The target was a bacterial toxin.

Target sequence: MNFEYDENKSQFNKAKHGIDFEEAQKLFFDCDGAVYPTQYTDEERLFATGLIDAKLYTAIITLRGDKVKIISIHRARKQEIELHERLKDANDKSK

Starting nanobody, numbered sequentially along the chain: QVQLVESGGGLVQPGRSLRLSCAASGYISSISILAWYRQAPGKQRELVASILGGSVTNYADSVKGRFTISRDNGKNTVYLQMNSLKPEDTAVYYCNVASLNYWGQGTQVTVSS

A model of the two together, with the target as the first chain:
Amino acid sequence: MNFEYDENKSQFNKAKHGIDFEEAQKLFFDCDGAVYPTQYTDEERLFATGLIDAKLYTAIITLRGDKVKIISIHRARKQEIELHERLKDANDKSK
Amino acid sequence: QVQLVESGGGLVQPGRSLRLSCAASGYISSISILAWYRQAPGKQRELVASILGGSVTNYADSVKGRFTISRDNGKNTVYLQMNSLKPEDTAVYYCNVASLNYWGQGTQVTVSS
Repeated sequence: MNFEYDENKSQFNKAKHGIDFEEAQKLFFDCDGAVYPTQYTDEERLFATGLIDAKLYTAIITLRGDKVKIISIHRARKQEIELHERLKDANDKSK
Repeated sequence: QVQLVESGGGLVQPGRSLRLSCAASGYISSISILAWYRQAPGKQRELVASILGGSVTNYADSVKGRFTISRDNGKNTVYLQMNSLKPEDTAVYYCNVASLNYWGQGTQVTVSS
């Protein structure tokens, strides 16, 4: 899977949230990772939730061709954790 | 191990339609990018369409408005509806799971009068 991102935003994200966009890529290899729509854009952005080093994170992403553009990442908030668990349960039933 | 099976190709006249299917033999995460590529003889493989999360799509300029990618949400099947086919759409079409680098065997589409 190929990624793109703004290096300056990656460094800002590291300073603010403790994680850069290189490390954020690990989220996309979590087999229980989930993606769902957001209301916040003039482009179609998604929330992606998944584990990095046993901690749940939420990334804001969009699709650019066949690449993921990483816009931001932070530790998952309460509502995002709850949604992730519901989506994980649905995926387990489809397995 | 995930196996990809493309189907729906064939020989058609210009202006006609085909619907390609790609079925995966195993689980594919909702976070995966599913994509259709094509390769014409003597040319490089090119991205035709991609989909993430069942709803966010991208298309090559050459197929916008004519082709539609879709996925059954949470399902292991992706489709490419190809309308208003042109001779320049002649190629082998491949489906791919970009997050896991899986490739199907391809299905031939030939558009000729």

All structures were computer models, and the effects on binding were predicted from them rather than measured.

## Variant 1: I51F

I51F enlarged a CDR2 isoleucine that only grazed target L63. The change was predicted to weaken binding greatly relative to the starting design. No reliable pose emerged, and so marginal a contact did not explain the loss.

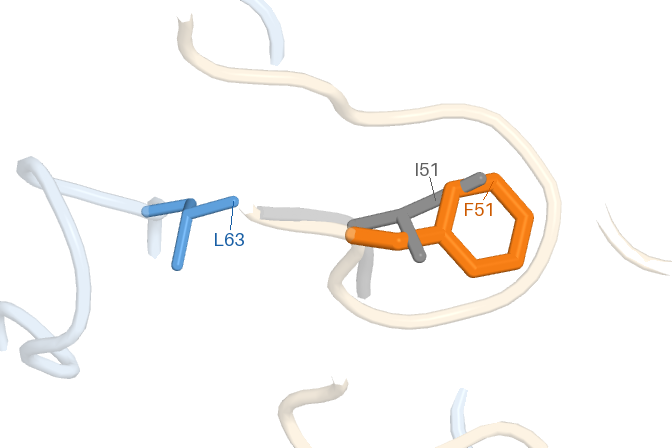
I51F overlaid on the earlier pose near target L63, with the old side chain gray, the new one orange and target residues blue. These views use one predicted model apiece and draw its polar contacts as dashes; a bond that most other predictions lack is treated as absent in the text.

## Variant 2: I31D and L52F

I31D put a charge where CDR1 met target F28, G33, A34 and V35, while L52F enlarged a CDR2 leucine resting on target L46 and L63. The pair sharply reduced predicted affinity and gave no dependable pose. Burying a carboxylate among nonpolar groups was a plausible cost, but the two effects were not separated.

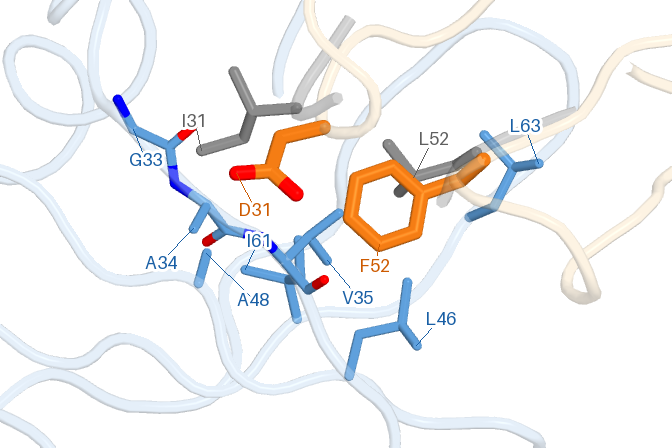
I31D and L52F on the earlier pose, with target G33, A34, V35, L46, A48, I61 and L63.

## Variant 3: I33Y

I33Y replaced a CDR1 isoleucine nestled against target M1, L63, D66, K67 and V68. The toxin was expected to be bound far less well than by the starting design. The variant could not be placed with confidence, perhaps because the ring was too large for this site.

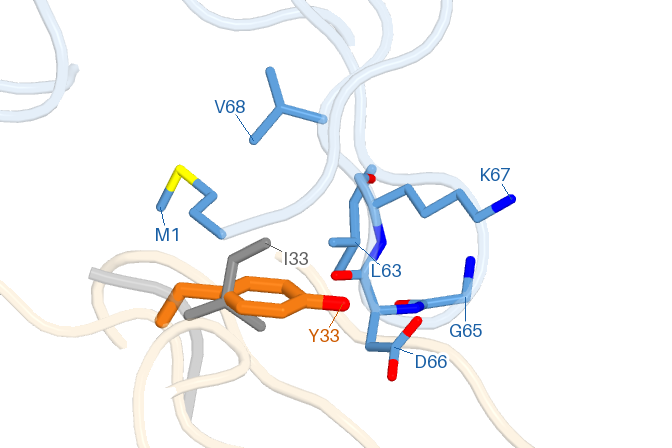
I33Y on the earlier pose, among target M1, L63 and G65 to V68.

## Variant 4: I31L

I31L moved the branch point of the CDR1 side chain touching target F28, G33, A34 and V35. The computed outcome was positive for binding, and this became the working design. Leucine kept target F28 and G33 and exchanged A34 and V35 for A48. Its shape probably suited this hydrophobic patch better.

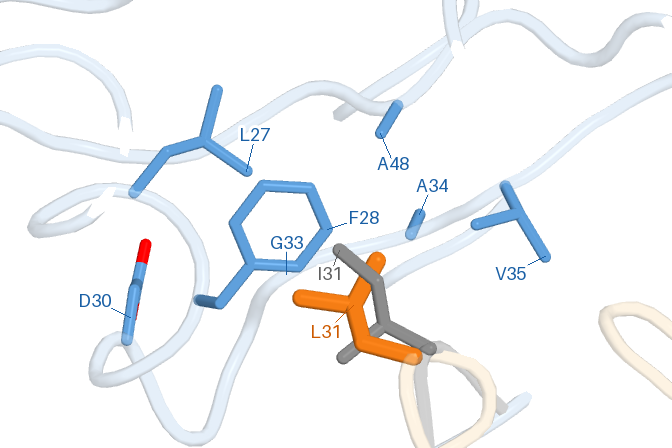
I31L with target L27, F28, D30, G33, A34, V35 and A48.

## Variant 5: I33L

I33L made the same swap at the CDR1 residue now lying against target L63, D66, K67 and V68. It greatly weakened predicted binding compared with the working design. Leucine gained target M1 but lost V68, and the pose shifted: binder V56 left target E44 and L63, and binder N58 left target G65. Isoleucine's branch near the backbone may have helped seat the whole interface.

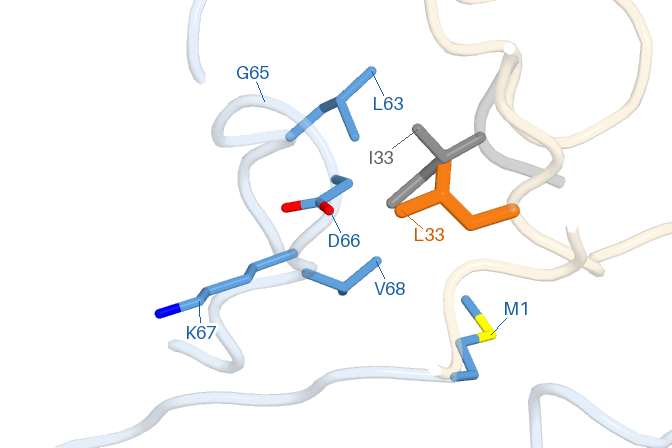
I33L with target M1, L63 and G65 to V68.

## Variant 6: Y27L

Y27L removed a CDR1 ring that leaned on the target's terminal K95. The change reduced modelled affinity. Leucine found no stable partner, although binder S29 gained hydrogen bonds to the backbone of target F28 and D30, and binder L31 reached target A34. In CDR2, L52 lost target L46 and V56 lost target E44, so the lost packing may have outweighed the gains.

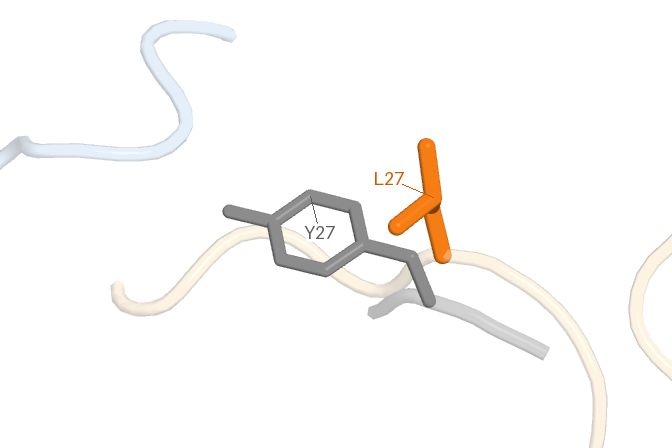
Y27L, with the old binder overlaid on the new pose and no target residue near enough to draw.

## Variant 7: S50W and S99V

S50W replaced a CDR2 serine hydrogen-bonded to the backbone of target G65, and S99V altered a CDR3 contact with target M1. Binding was expected to be much poorer than with the working design. There was no trustworthy pose. Tryptophan probably could not fit where the small hydroxyl had bonded, though S99V may also have contributed.

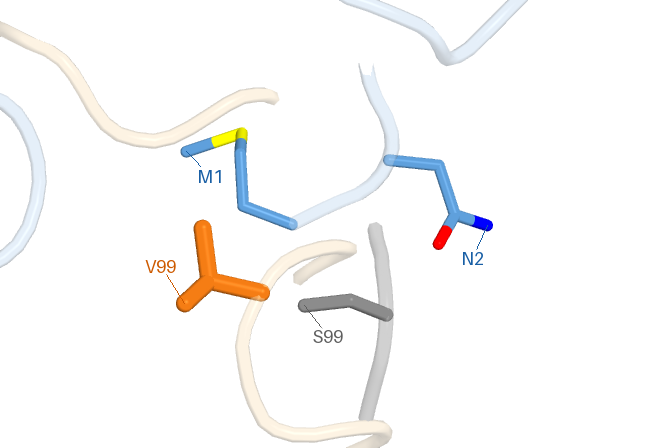
S99V on the earlier pose, beside target M1 and N2.

## Variant 8: G53L

G53L added a side chain to a CDR2 glycine that brushed target V35 and L46. The computed effect on binding was strongly negative, and the pose was uncertain. Despite the hydrophobic neighbours, the loop may have needed glycine's small size or backbone freedom.

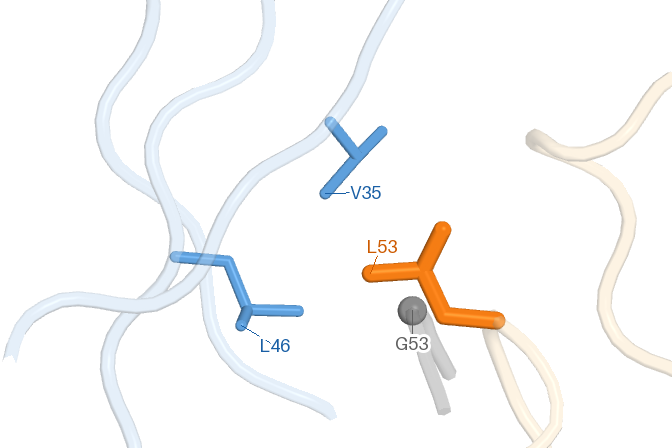
G53L beside target V35 and L46.

## Variant 9: S30Q and V56M

S30Q lengthened a CDR1 serine hydrogen-bonded to the backbone of target G33. V56M lengthened a CDR2 valine touching target E44, L46 and L63. Together they strengthened predicted binding, and both joined I31L in the working design.

Glutamine lost the hydrogen bond and only skimmed target G33, V35 and N91. Methionine kept valine's partners and added target R45 and T62. The wider reach of this flexible, nonpolar chain was a plausible reason for the gain, but neither change was tested alone.

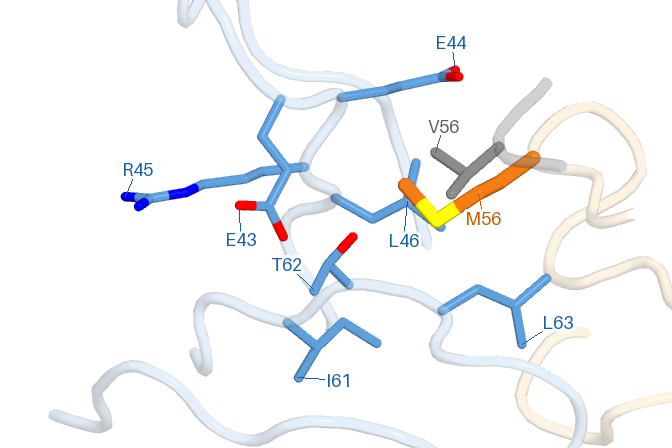
V56M with target E43 to L46 and I61 to L63.

## Variant 10: I51E and N58Q

In CDR2, I51E charged a residue in faint contact with target L63, and N58Q extended an amide lying on target L63 and G65. The pair lowered predicted affinity relative to the new working design. Both positions kept their contacts, which left the decline unexplained.

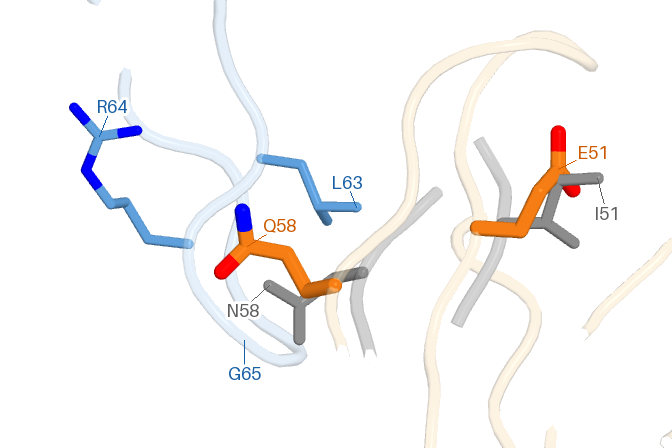
N58Q and I51E near target L63, R64 and G65.

## Variant 11: G53M

G53M placed a flexible chain on the CDR2 glycine, which now just grazed target V35. The toxin was predicted to be bound far more weakly. No convincing pose was found, suggesting that an unbranched chain was no easier to accommodate than leucine.

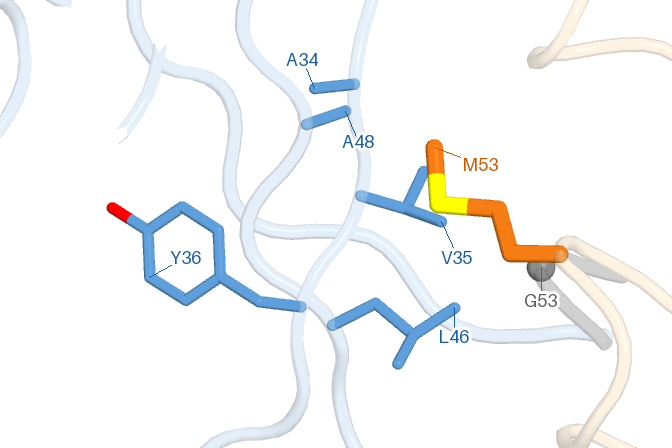
G53M on the earlier pose, with target A34, V35, Y36, L46 and A48.

## Variant 12: Y27F and S29L

Y27F and S29L removed hydroxyls from CDR1, where the tyrosine now lightly touched target C31 and the serine brushed target D30 and C31. Computed binding fell steeply, with no reliable pose. Those slight contacts did not account for the fall, though an altered loop conformation might have.

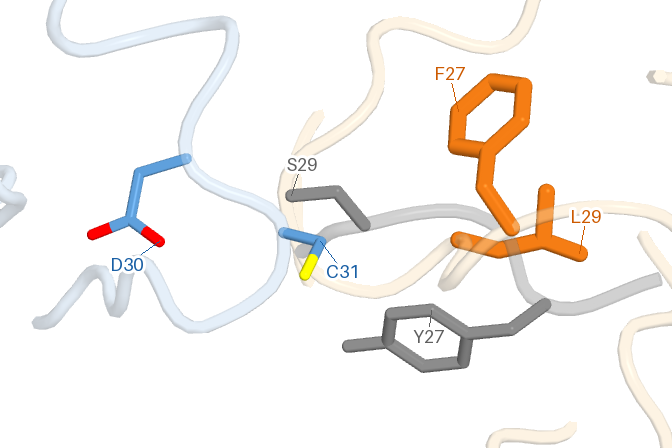
Y27F and S29L on the earlier pose, beside target D30 and C31.

## Variant 13: G53S and T57V

G53S and T57V changed CDR2 residues at the fringes of target V35 and L63, respectively. They were predicted to weaken binding severely. Serine settled against target V35 and valine remained marginal to target L63, but binder A98 lost its backbone hydrogen bond with target M1. The result fitted a need for glycine at binder position 53, although T57V could have shared the blame.

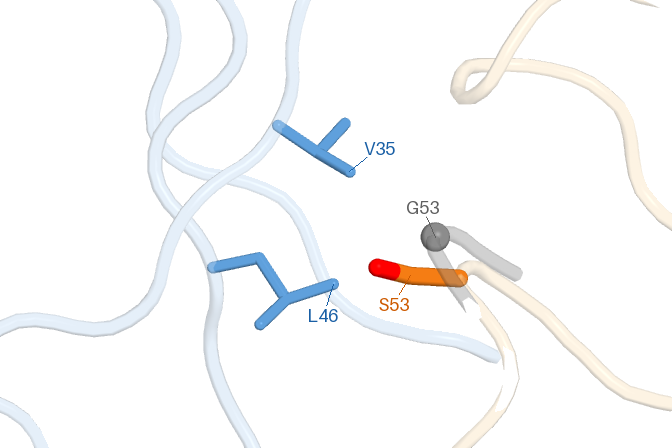
G53S beside target V35 and L46.

## Variant 14: S32R and L52R

S32R replaced a CDR1 serine that scarcely reached target M1, and L52R replaced the CDR2 leucine covering target L46 and L63. The variant had much lower modelled affinity and no credible pose. A long, charged chain probably suited those target leucines poorly, but neither arginine's effect was isolated.

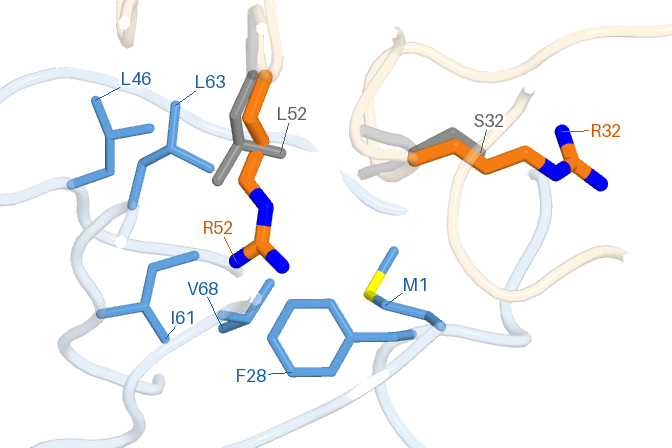
L52R and S32R on the earlier pose, with target M1, F28, L46, I61, L63 and V68.

## Variant 15: M56Y

M56Y put a ring where the CDR2 methionine spanned target E44, R45, L46, T62 and L63. The toxin was expected to be bound about as well as by the working design, which kept methionine. Tyrosine lay against target V35, Y36 and L46, while binder L52 lost target L46. Binder A98 gained packing against target D66 but lost its hydrogen bond with target M1. Gains and losses apparently balanced.

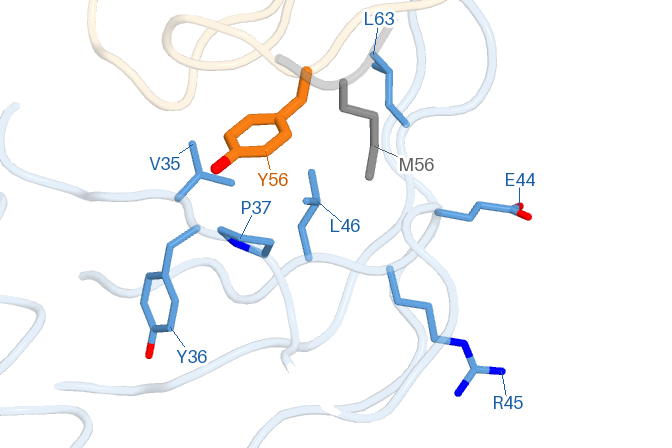
M56Y with target V35 to P37, E44 to L46 and L63.

## Variant 16: I33Y

I33Y was tried again, now alongside S30Q, I31L and V56M, with the CDR1 isoleucine contacting target L63, D66, K67 and V68. The computed outcome was strongly negative for binding. The pose was again unreliable, consistent with a size limit that the other changes had not relieved.

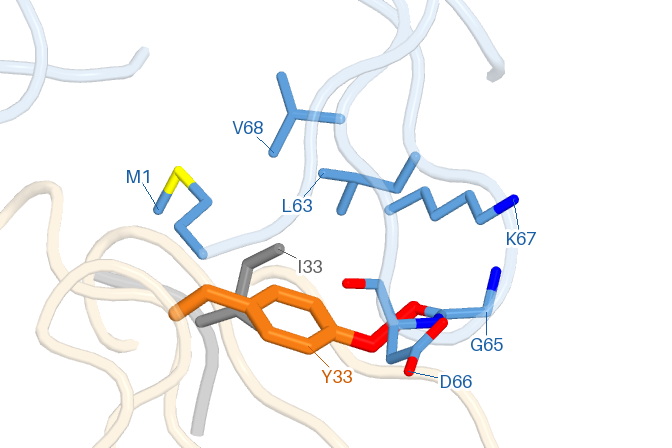
I33Y among target M1, L63 and G65 to V68.

## Variant 17: L31N and L52Y

L31N put an amide where the CDR1 leucine now contacted target L27, F28, G33, A34, V35 and A48. L52Y added a ring at the CDR2 contact with target L46 and L63. Together they greatly weakened predicted binding and left no dependable pose. As in variant 2, polarity at binder position 31, bulk at 52 or both could have been responsible.

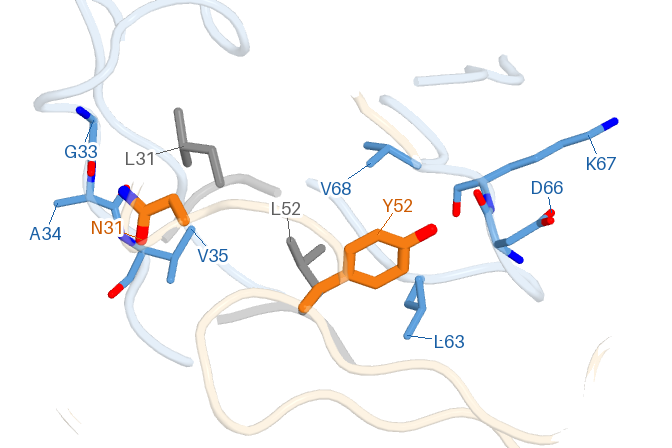
L31N and L52Y on the earlier pose, with target G33 to V35, L63 and D66 to V68.

## Variant 18: S50L

S50L removed the CDR2 hydroxyl bonded to the backbone of target G65. It sharply reduced predicted affinity, and the binder could not be placed reliably. Like tryptophan earlier, leucine probably crowded the target loop while leaving its backbone without a polar partner.

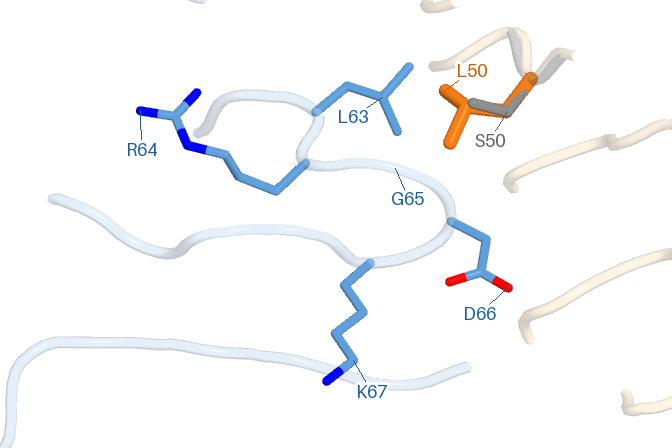
S50L on the earlier pose, beside target L63 to K67.

## The final design

The best design carried S30Q, I31L and V56M. It was predicted to bind far better than the start, with moderate confidence in the modelled interface.

Final sequence: QVQLVESGGGLVQPGRSLRLSCAASGYISQLSILAWYRQAPGKQRELVASILGGSMTNYADSVKGRFTISRDNGKNTVYLQMNSLKPEDTAVYYCNVASLNYWGQGTQVTVSS

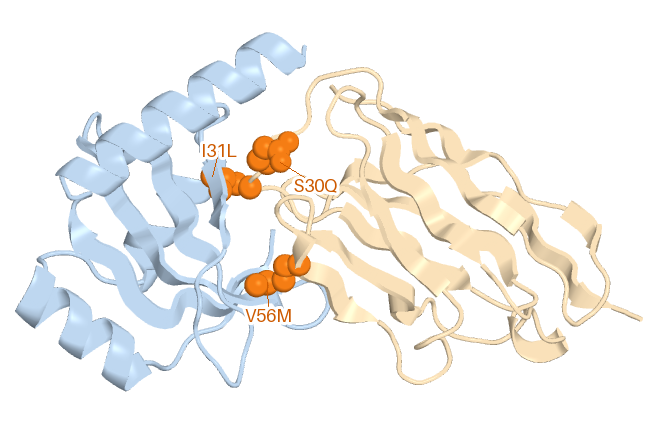
The final complex, with the target pale blue, the binder pale orange and the changed side chains as orange spheres.

## What the predictions favored

The predictions favored closely fitted aliphatic side chains on the binder: leucine at 31 for the patch around target F28 and A48, and isoleucine at 33 against target L63 and D66 to V68. Binder L52 covered target L46 and L63, and was only ever replaced in paired changes, all unfavorable. Binder position 56 allowed more choice, with methionine reaching from target E44 to L63 and tyrosine doing about as well through different contacts.

The favored design also kept hydrogen bonds from binder S50 to the target G65 backbone, from framework Y37 to target D66, and between the backbones of binder A98 and target M1. Binder L47, N58 and S99 packed around these bonds. Binder Y37, L47 and A98 were never varied.

The predictions argued against leucine or tyrosine at binder position 33, bulk at 50, leucine at 27 and replacing G53. Less directly, paired changes cautioned against polar residues at 31 and aromatic or charged ones at 52. Shape mattered as well as hydrophobicity: the same isoleucine-to-leucine swap improved predicted binding at 31 and greatly weakened it at 33.